The target is a tail assembly chaperone from Thermodesulfobacteriota.

Target sequence: MSQRKFRRAQQKSGKPQSQPQPSPSTTHQPSVQALVWYKEEHWLTLKEMFVDGDMLPASFDDWLTRAEKMKKDAEAAGDAVIKVFIDPETFPGWCESKGLPMDSEARSQLAIEVAQAQSFSV

Starting antibody Fv, with heavy chain (HC) and light chain (LC) each numbered sequentially: VH: QVQLVQSGAEVKKPGSSVKVSCKASGYTFNIASISWVRQAPGQGLEWMGRINPLYGTTNYAQKFQGRVTITADKSTSTAYMELSSLRSEDTAVYYCARPDLFGDSPNILDYWGQGTTVTVSS VL: QSVLTQPPSASGTPGQRVTISCSGSSSNFGDLWINWYQQLPGTAPKLLIYDDKYRPRGVPDRFSGSKSGTSASLAISGLQSEDEADYYCAAWIKKTYAWVFGGGIKLTVL

Predicted structure:
Amino acid sequence: MSQRKFRRAQQKSGKPQSQPQPSPSTTHQPSVQALVWYKEEHWLTLKEMFVDGDMLPASFDDWLTRAEKMKKDAEAAGDAVIKVFIDPETFPGWCESKGLPMDSEARSQLAIEVAQAQSFSV
Amino acid sequence: QVQLVQSGAEVKKPGSSVKVSCKASGYTFNIASISWVRQAPGQGLEWMGRINPLYGTTNYAQKFQGRVTITADKSTSTAYMELSSLRSEDTAVYYCARPDLFGDSPNILDYWGQGTTVTVSS
Amino acid sequence: QSVLTQPPSASGTPGQRVTISCSGSSSNFGDLWINWYQQLPGTAPKLLIYDDKYRPRGVPDRFSGSKSGTSASLAISGLQSEDEADYYCAAWIKKTYAWVFGGGIKLTVL
């Protein structure tokens, strides 16, 4: 038995059993993706604040093109997307309270916390 | 420092199972998925699947669907890969890997474990 | 079978520039973001290039990546004996949340 579903043993009552197809249809289960997002008016300020700002695309338009593609691709795979906007007025304080540098790992952790809070409030 | 440390080498008989561990340190375990990649002797890299430790959701390569189970234990920051019904073709080095999150893109495998050799022989 | 195809080997001499290729048979190749990995014998892969052309910190600028049409390239200028390794292209397939790797190319430095 590979997974819990398979350990329940496929019932083979008469015909057509599912045993012939252990493979194909369900390689991905839908989930929620929290994607870090930026407003254009915040872009330059945030990029200069981030310790890893030089790793981001040089322009907001370049970043937005990539971000919209990531969102579209996640939606095409069946995921719900939450945009998590990084606020230059609050993000530094949040990082300080967590003892984190203002970098991509801090942004991802904030995004996860926001997504979890939205799950609980729905 | 992000670090992934895997369990030691294993010798297995055909038809048995193997479970390889990957202990993560140097970061908050939930922020990044853990992927498993194998490499047979003299062959290329082959992605097997991944787990999102935050939600417990998994994705498996079609080739391994039904034989692979990937799990995570948040309390020990450890991911596991179990491969069942072993054959001689499953002889390989098995790696765990985590994406780097710079550029806010979760789609870049940058941190790798040291690898675990699994030998399947009669 | 692989979405990404690489020649089995390449060679060069110290100081030369070599180009390593990766091609796709899919009309969607332009939508893929191509990463490049170096693997020295007996070691885990090391990321050299991500998202077609970007270098992580610590990777020398003599490594460069590009993509055009259905082909991607890793260029290595100023070839060194330490560059003798296997090189893989890789892509994330968003539809299935799966990674695919090219077959790898063995670079020999003569």

All structures and effects on binding are computational predictions rather than measurements.

For the LC D31W variant, predicted binding to the target deteriorates. In the starting design, this CDR-L1 aspartate forms a backbone hydrogen bond with target K69. The variant cannot be placed reliably on the target, so its contacts are unknown, but a small acidic residue plausibly suits the neighbouring lysine better than a bulky indole.

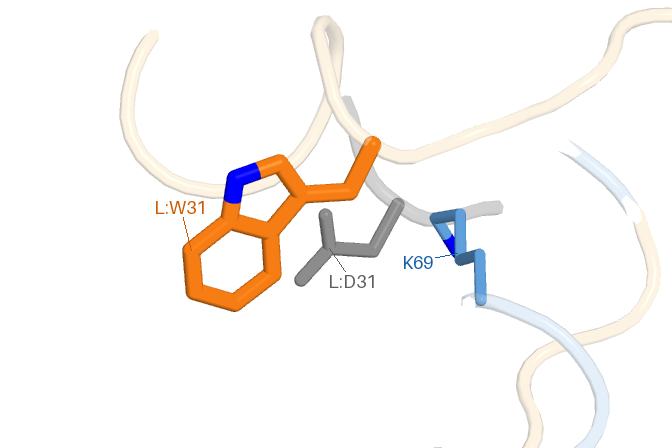
LC D31W beside target K69, with the old side chain in gray, the new one in orange and the target in blue. These views use one predicted model apiece and draw its polar contacts as dashes; the description keeps to bonds found in a majority of the models.

HC I31N is predicted to make binding weaker. The CDR-H1 isoleucine rests against target E105, Q109 and I112, along one face of a helix. No dependable binding geometry emerges with asparagine, whose polar amide is probably a poor substitute for that hydrophobic packing.

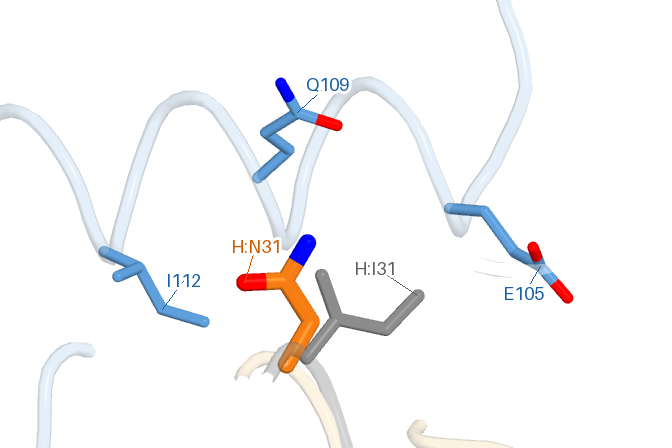
HC I31N, overlaid on the earlier design's pose, with target E105, Q109 and I112.

Once LC W33L is introduced, the antibody is expected to bind more loosely. The CDR-L1 tryptophan spans target R66, K69 and M70, whose long side chains can lie against a broad ring. Leucine may be too small to cover them, although the variant's placement is too uncertain to show this. The starting design remains the parent sequence.

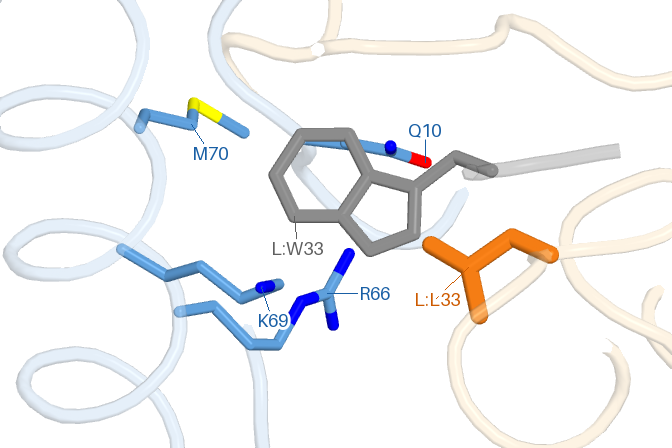
LC W33L with target R66, K69 and M70.

The design combining HC F102L, HC I108S and LC K94P is a far stronger predicted binder than the parent sequence. In CDR-L3, proline keeps the lysine's contact with target D73 while removing a positive charge close to target K69. In CDR-H3, leucine meets target M55 as phenylalanine does, and neither residue at HC 108 makes a persistent contact. The antibody shifts, and HC L54 loses target Q116. Relief of charge repulsion is a plausible explanation, but the gain cannot be assigned to any single mutation. All three are carried forward.

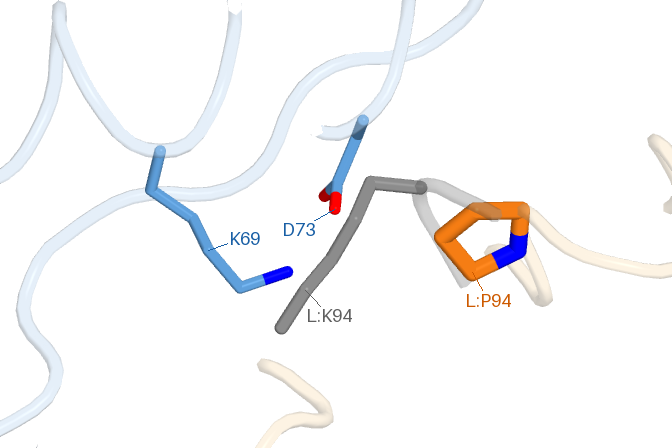
LC K94P with target K69 and D73.

For predicted binding, HC L54N is roughly neutral. This CDR-H2 position exchanges hydrophobic contact with target I112 for a hydrogen bond to target Q116 as the pose adjusts. The two interactions may be of similar value, and the parent sequence keeps leucine.

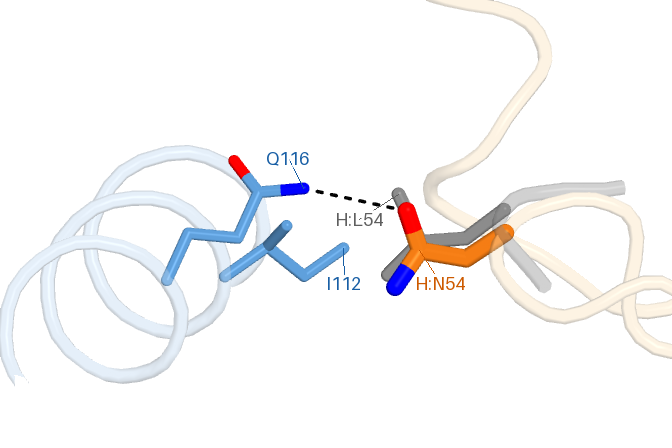
HC L54N with target I112 and Q116.

For the HC L102I variant, modelled binding persists essentially unchanged. Despite some movement of the antibody, both isomers lie against target M55, suggesting that this contact tolerates either branching pattern. The mutation is not retained.

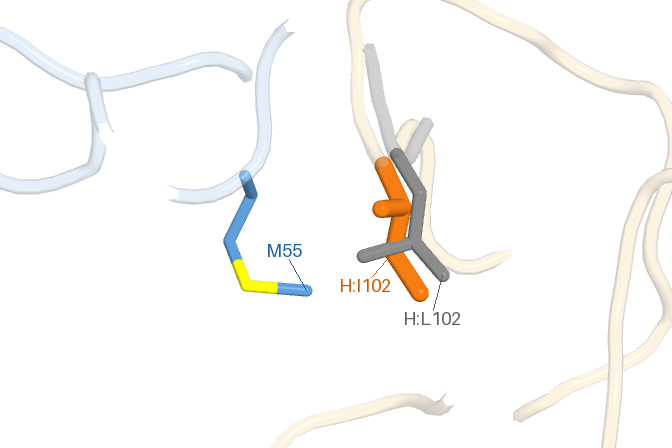
HC L102I with target M55.

HC N52D makes predicted binding stronger. The mutation adds a negative charge to CDR-H2 and the pose moves, but neither asparagine nor aspartate engages the target consistently, so the contacts do not explain the gain. HC D52 joins the parent sequence.

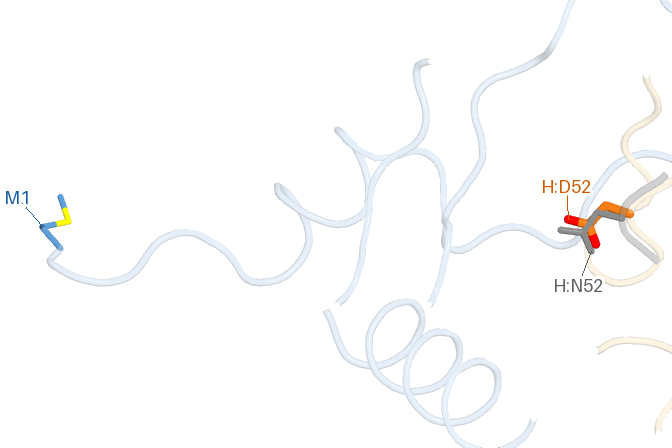
HC N52D with target M1.

With LC Y50T in place, the antibody is predicted to hold the target more loosely. This framework tyrosine lies against target M55 and hydrogen-bonds to its backbone, whereas threonine, presumably too short, makes no lasting contact. The shifted complex also loses the hydrogen bond from LC R57 to the backbone of target V51. Separation of the like charges on HC D100 and target E105 apparently fails to compensate, and tyrosine stays.

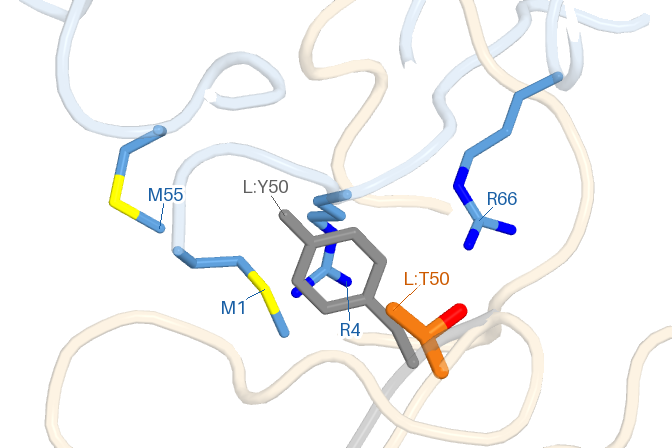
LC Y50T with target M1, R4, M55 and R66.

The design carrying HC L54D, HC T57E and LC Y97W is a far weaker predicted binder than the parent sequence. In CDR-H2, HC D54 gives up target I112 and only grazes target K5. HC E57 forms a salt bridge with that lysine and a hydrogen bond to the backbone of target Q29, which threonine scarcely reaches. In CDR-L3, tyrosine contacts target H28 and A77 and hydrogen-bonds to Q33 and D79; tryptophan, lacking the hydroxyl, keeps only H28, now with a hydrogen bond, and adds target Q3 and K5.

Elsewhere, HC S33 and HC Y55 gain contacts near the target's N-terminus, while HC T28 and HC I31 lose their packing against target Q109 and HC N59 loses its bond to target H28. The N-terminal contacts seem a poor exchange, although the individual effects cannot be separated. None of these mutations is kept.

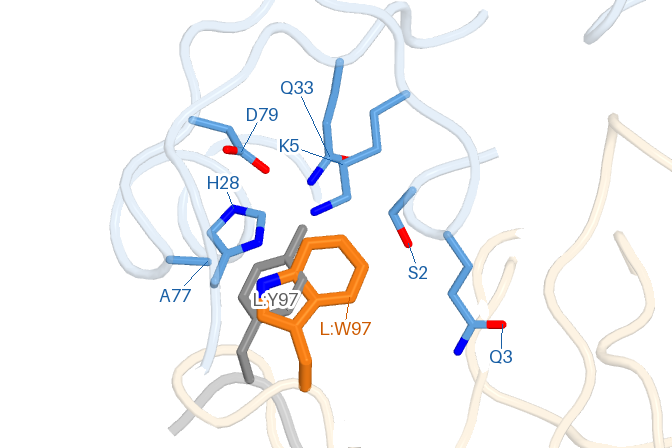
LC Y97W with target Q3, K5, H28, Q33, A77 and D79.

For binding to the target, HC G103Q is predicted to be beneficial. The CDR-H3 glycine only brushes target M55, L56 and R66, whereas glutamine fits against L56, P57 and R66 and hydrogen-bonds to the arginine. Filling this space appears to outweigh the contacts lost as the antibody resettles: HC P106 with target M70, LC Y50 packing with target M55, and LC R57 with target V51. The mutation enters the parent sequence.

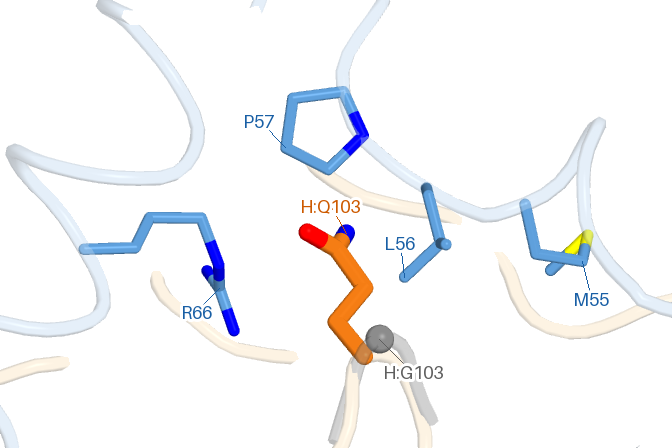
HC G103Q with target M55, L56, P57 and R66.

For the LC P94F variant, computed binding declines. Phenylalanine preserves the contact with target D73, and LC Y97 gains a hydrogen bond to target Q33, but in the altered pose LC W33 parts from target M70. Lack of a positive charge thus seems not to be the only requirement here; compactness or backbone rigidity may also matter. Proline is retained.

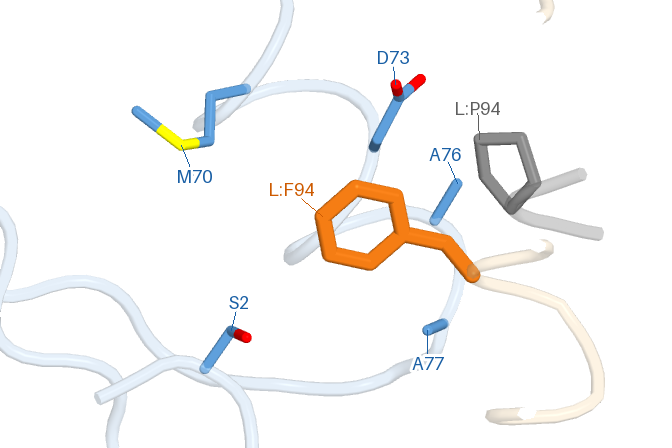
LC P94F with target M70, D73, A76 and A77.

Together, HC Y27G, HC P106L and LC R55Q make little difference to predicted binding. All three positions are marginal before and after mutation: HC 27 in CDR-H1 skims target E105, LC 55 in CDR-L2 skims target M55, and HC 106 in CDR-H3 trades glancing contact with target Q33 and M70 for Q33 and L35. Changes elsewhere may cancel, as when HC T28 exchanges packing against target Q109 for a backbone hydrogen bond with target E105. The parent sequence is unchanged.

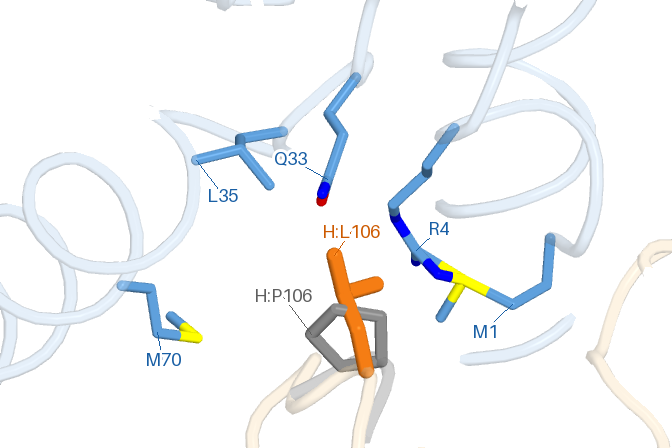
HC P106L with target Q33, L35 and M70.

Once HC I31V, HC S105A and LC R57K are introduced, the antibody is expected to bind much more loosely. Valine retains target Q109 but loses E105 and I112, and HC T28 no longer rests against target Q109. In CDR-L2, lysine keeps the contact with target M55 but lacks the arginine's salt bridge to target D54. In CDR-H3, alanine settles against target M70, which serine only grazes. The losses at HC 31 and LC 57 are both plausible causes, though neither is isolated, and the design is set aside.

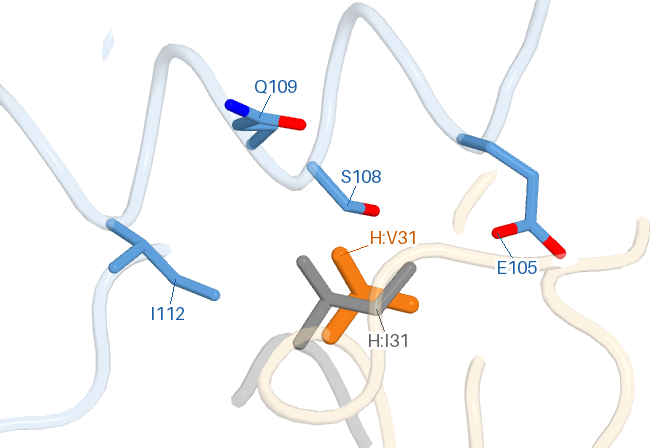
HC I31V with target E105, S108, Q109 and I112.

The design with HC N30Y is comparable to the parent sequence in predicted binding. The CDR-H1 tyrosine leans on target I112, which asparagine hardly reaches, but the antibody adopts a different pose, making the value of that contact difficult to judge. Asparagine is kept.

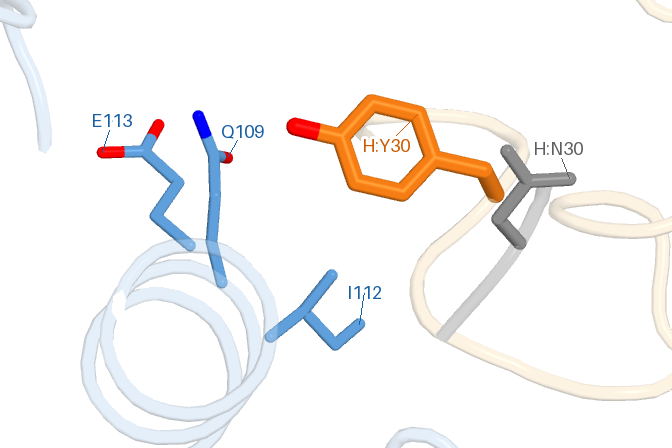
HC N30Y with target Q109, I112 and E113.

For modelled binding, HC Q103F is strongly detrimental. Phenylalanine covers target L56, P57 and R66, as glutamine does, and adds M55, but its hydrogen bond with R66 involves the backbone. The antibody moves, and LC Y97 loses its bond to target D79. Broader packing apparently cannot replace a flexible polar side chain, and the mutation is rejected.

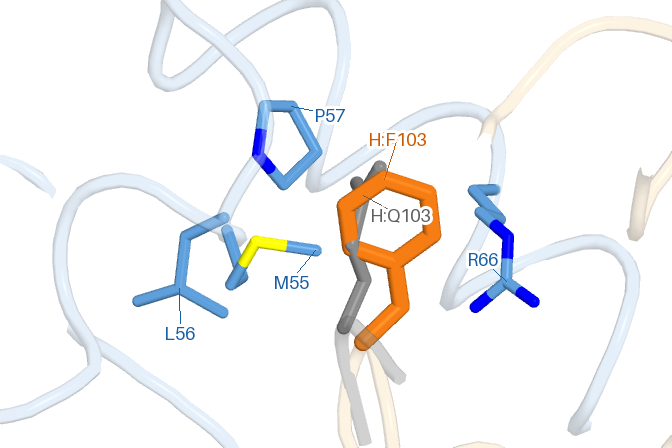
HC Q103F with target M55, L56, P57 and R66.

For the HC Q103D variant, predicted binding deteriorates sharply. Aspartate forms a salt bridge with target R66 but keeps only the L56 part of glutamine's packing. Despite some new contacts elsewhere, HC R98 loses its salt bridge to target E105 and HC T28 loses target Q109. The shorter side chain may reach the arginine at the expense of the wider interface, and glutamine remains.

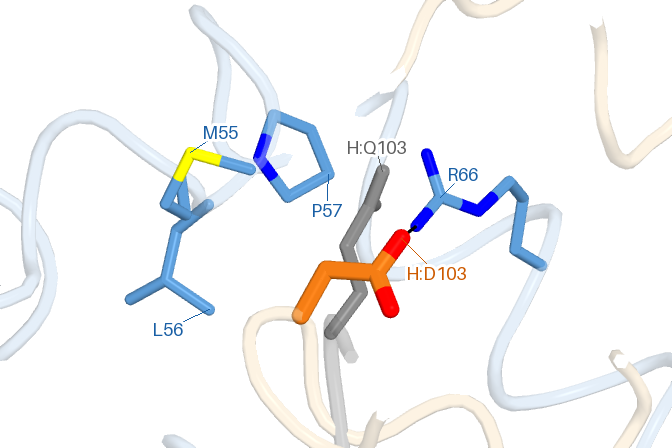
HC Q103D with target M55, L56, P57 and R66.

LC W33F is predicted to weaken binding. Phenylalanine keeps target K69 but releases R66 and M70, and HC Q103 also loses its packing against target R66. New contacts from HC S105, LC D51 and LC R57 appear insufficient to compensate. As with leucine, the result suggests that this site needs the full breadth of tryptophan, which is retained.

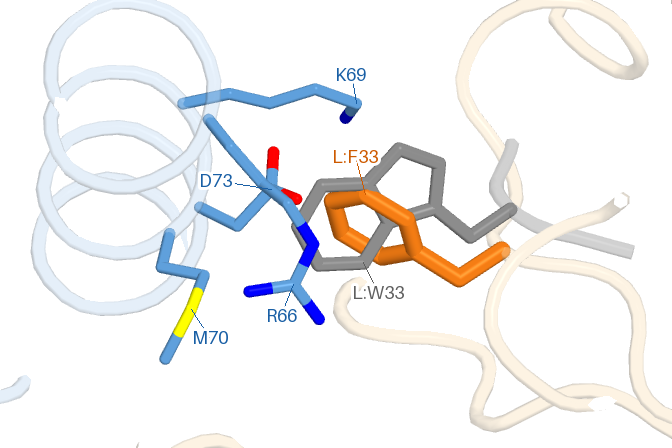
LC W33F with target R66, K69, M70 and D73.

The best design overall carries HC N52D, HC F102L, HC G103Q, HC I108S and LC K94P. Its interface is modelled with confidence, and its predicted binding is far better than that of the starting design.

Final sequence: VH: QVQLVQSGAEVKKPGSSVKVSCKASGYTFNIASISWVRQAPGQGLEWMGRIDPLYGTTNYAQKFQGRVTITADKSTSTAYMELSSLRSEDTAVYYCARPDLLQDSPNSLDYWGQGTTVTVSS VL: QSVLTQPPSASGTPGQRVTISCSGSSSNFGDLWINWYQQLPGTAPKLLIYDDKYRPRGVPDRFSGSKSGTSASLAISGLQSEDEADYYCAAWIPKTYAWVFGGGIKLTVL

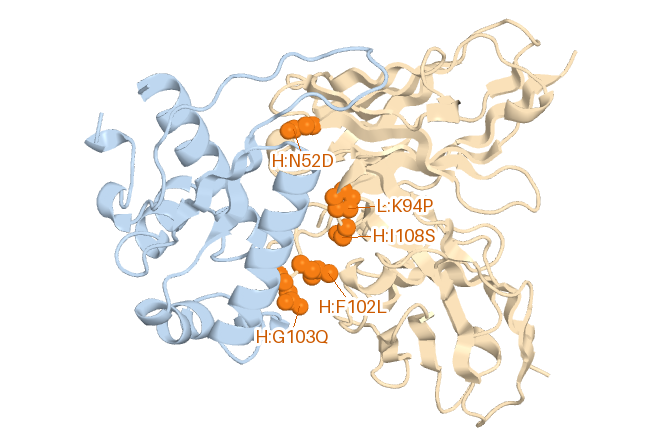
The final complex, with the target in pale blue, the antibody in pale orange and side chains that differ from the start as orange spheres.

Against this target, the predictions favor a broad aromatic residue at LC 33 over target R66, K69 and M70, and isoleucine at HC 31 along target E105, Q109 and I112. They also favor a neutral, hydrogen-bonding glutamine at HC 103, aspartates at LC 31 and HC 52, tyrosine at LC 50 and a compact proline at LC 94. Salt bridges support this arrangement, joining HC R98 to target E105, HC D104 to target R107, LC D51 to target R66 and LC R57 to target D54, while LC Y97 engages target H28, A77 and D79. The predictions argue against smaller side chains at LC 33 or LC 50, bulky rings at LC 31 or LC 94, phenylalanine or aspartate at HC 103, and possibly a positive charge beside target K69.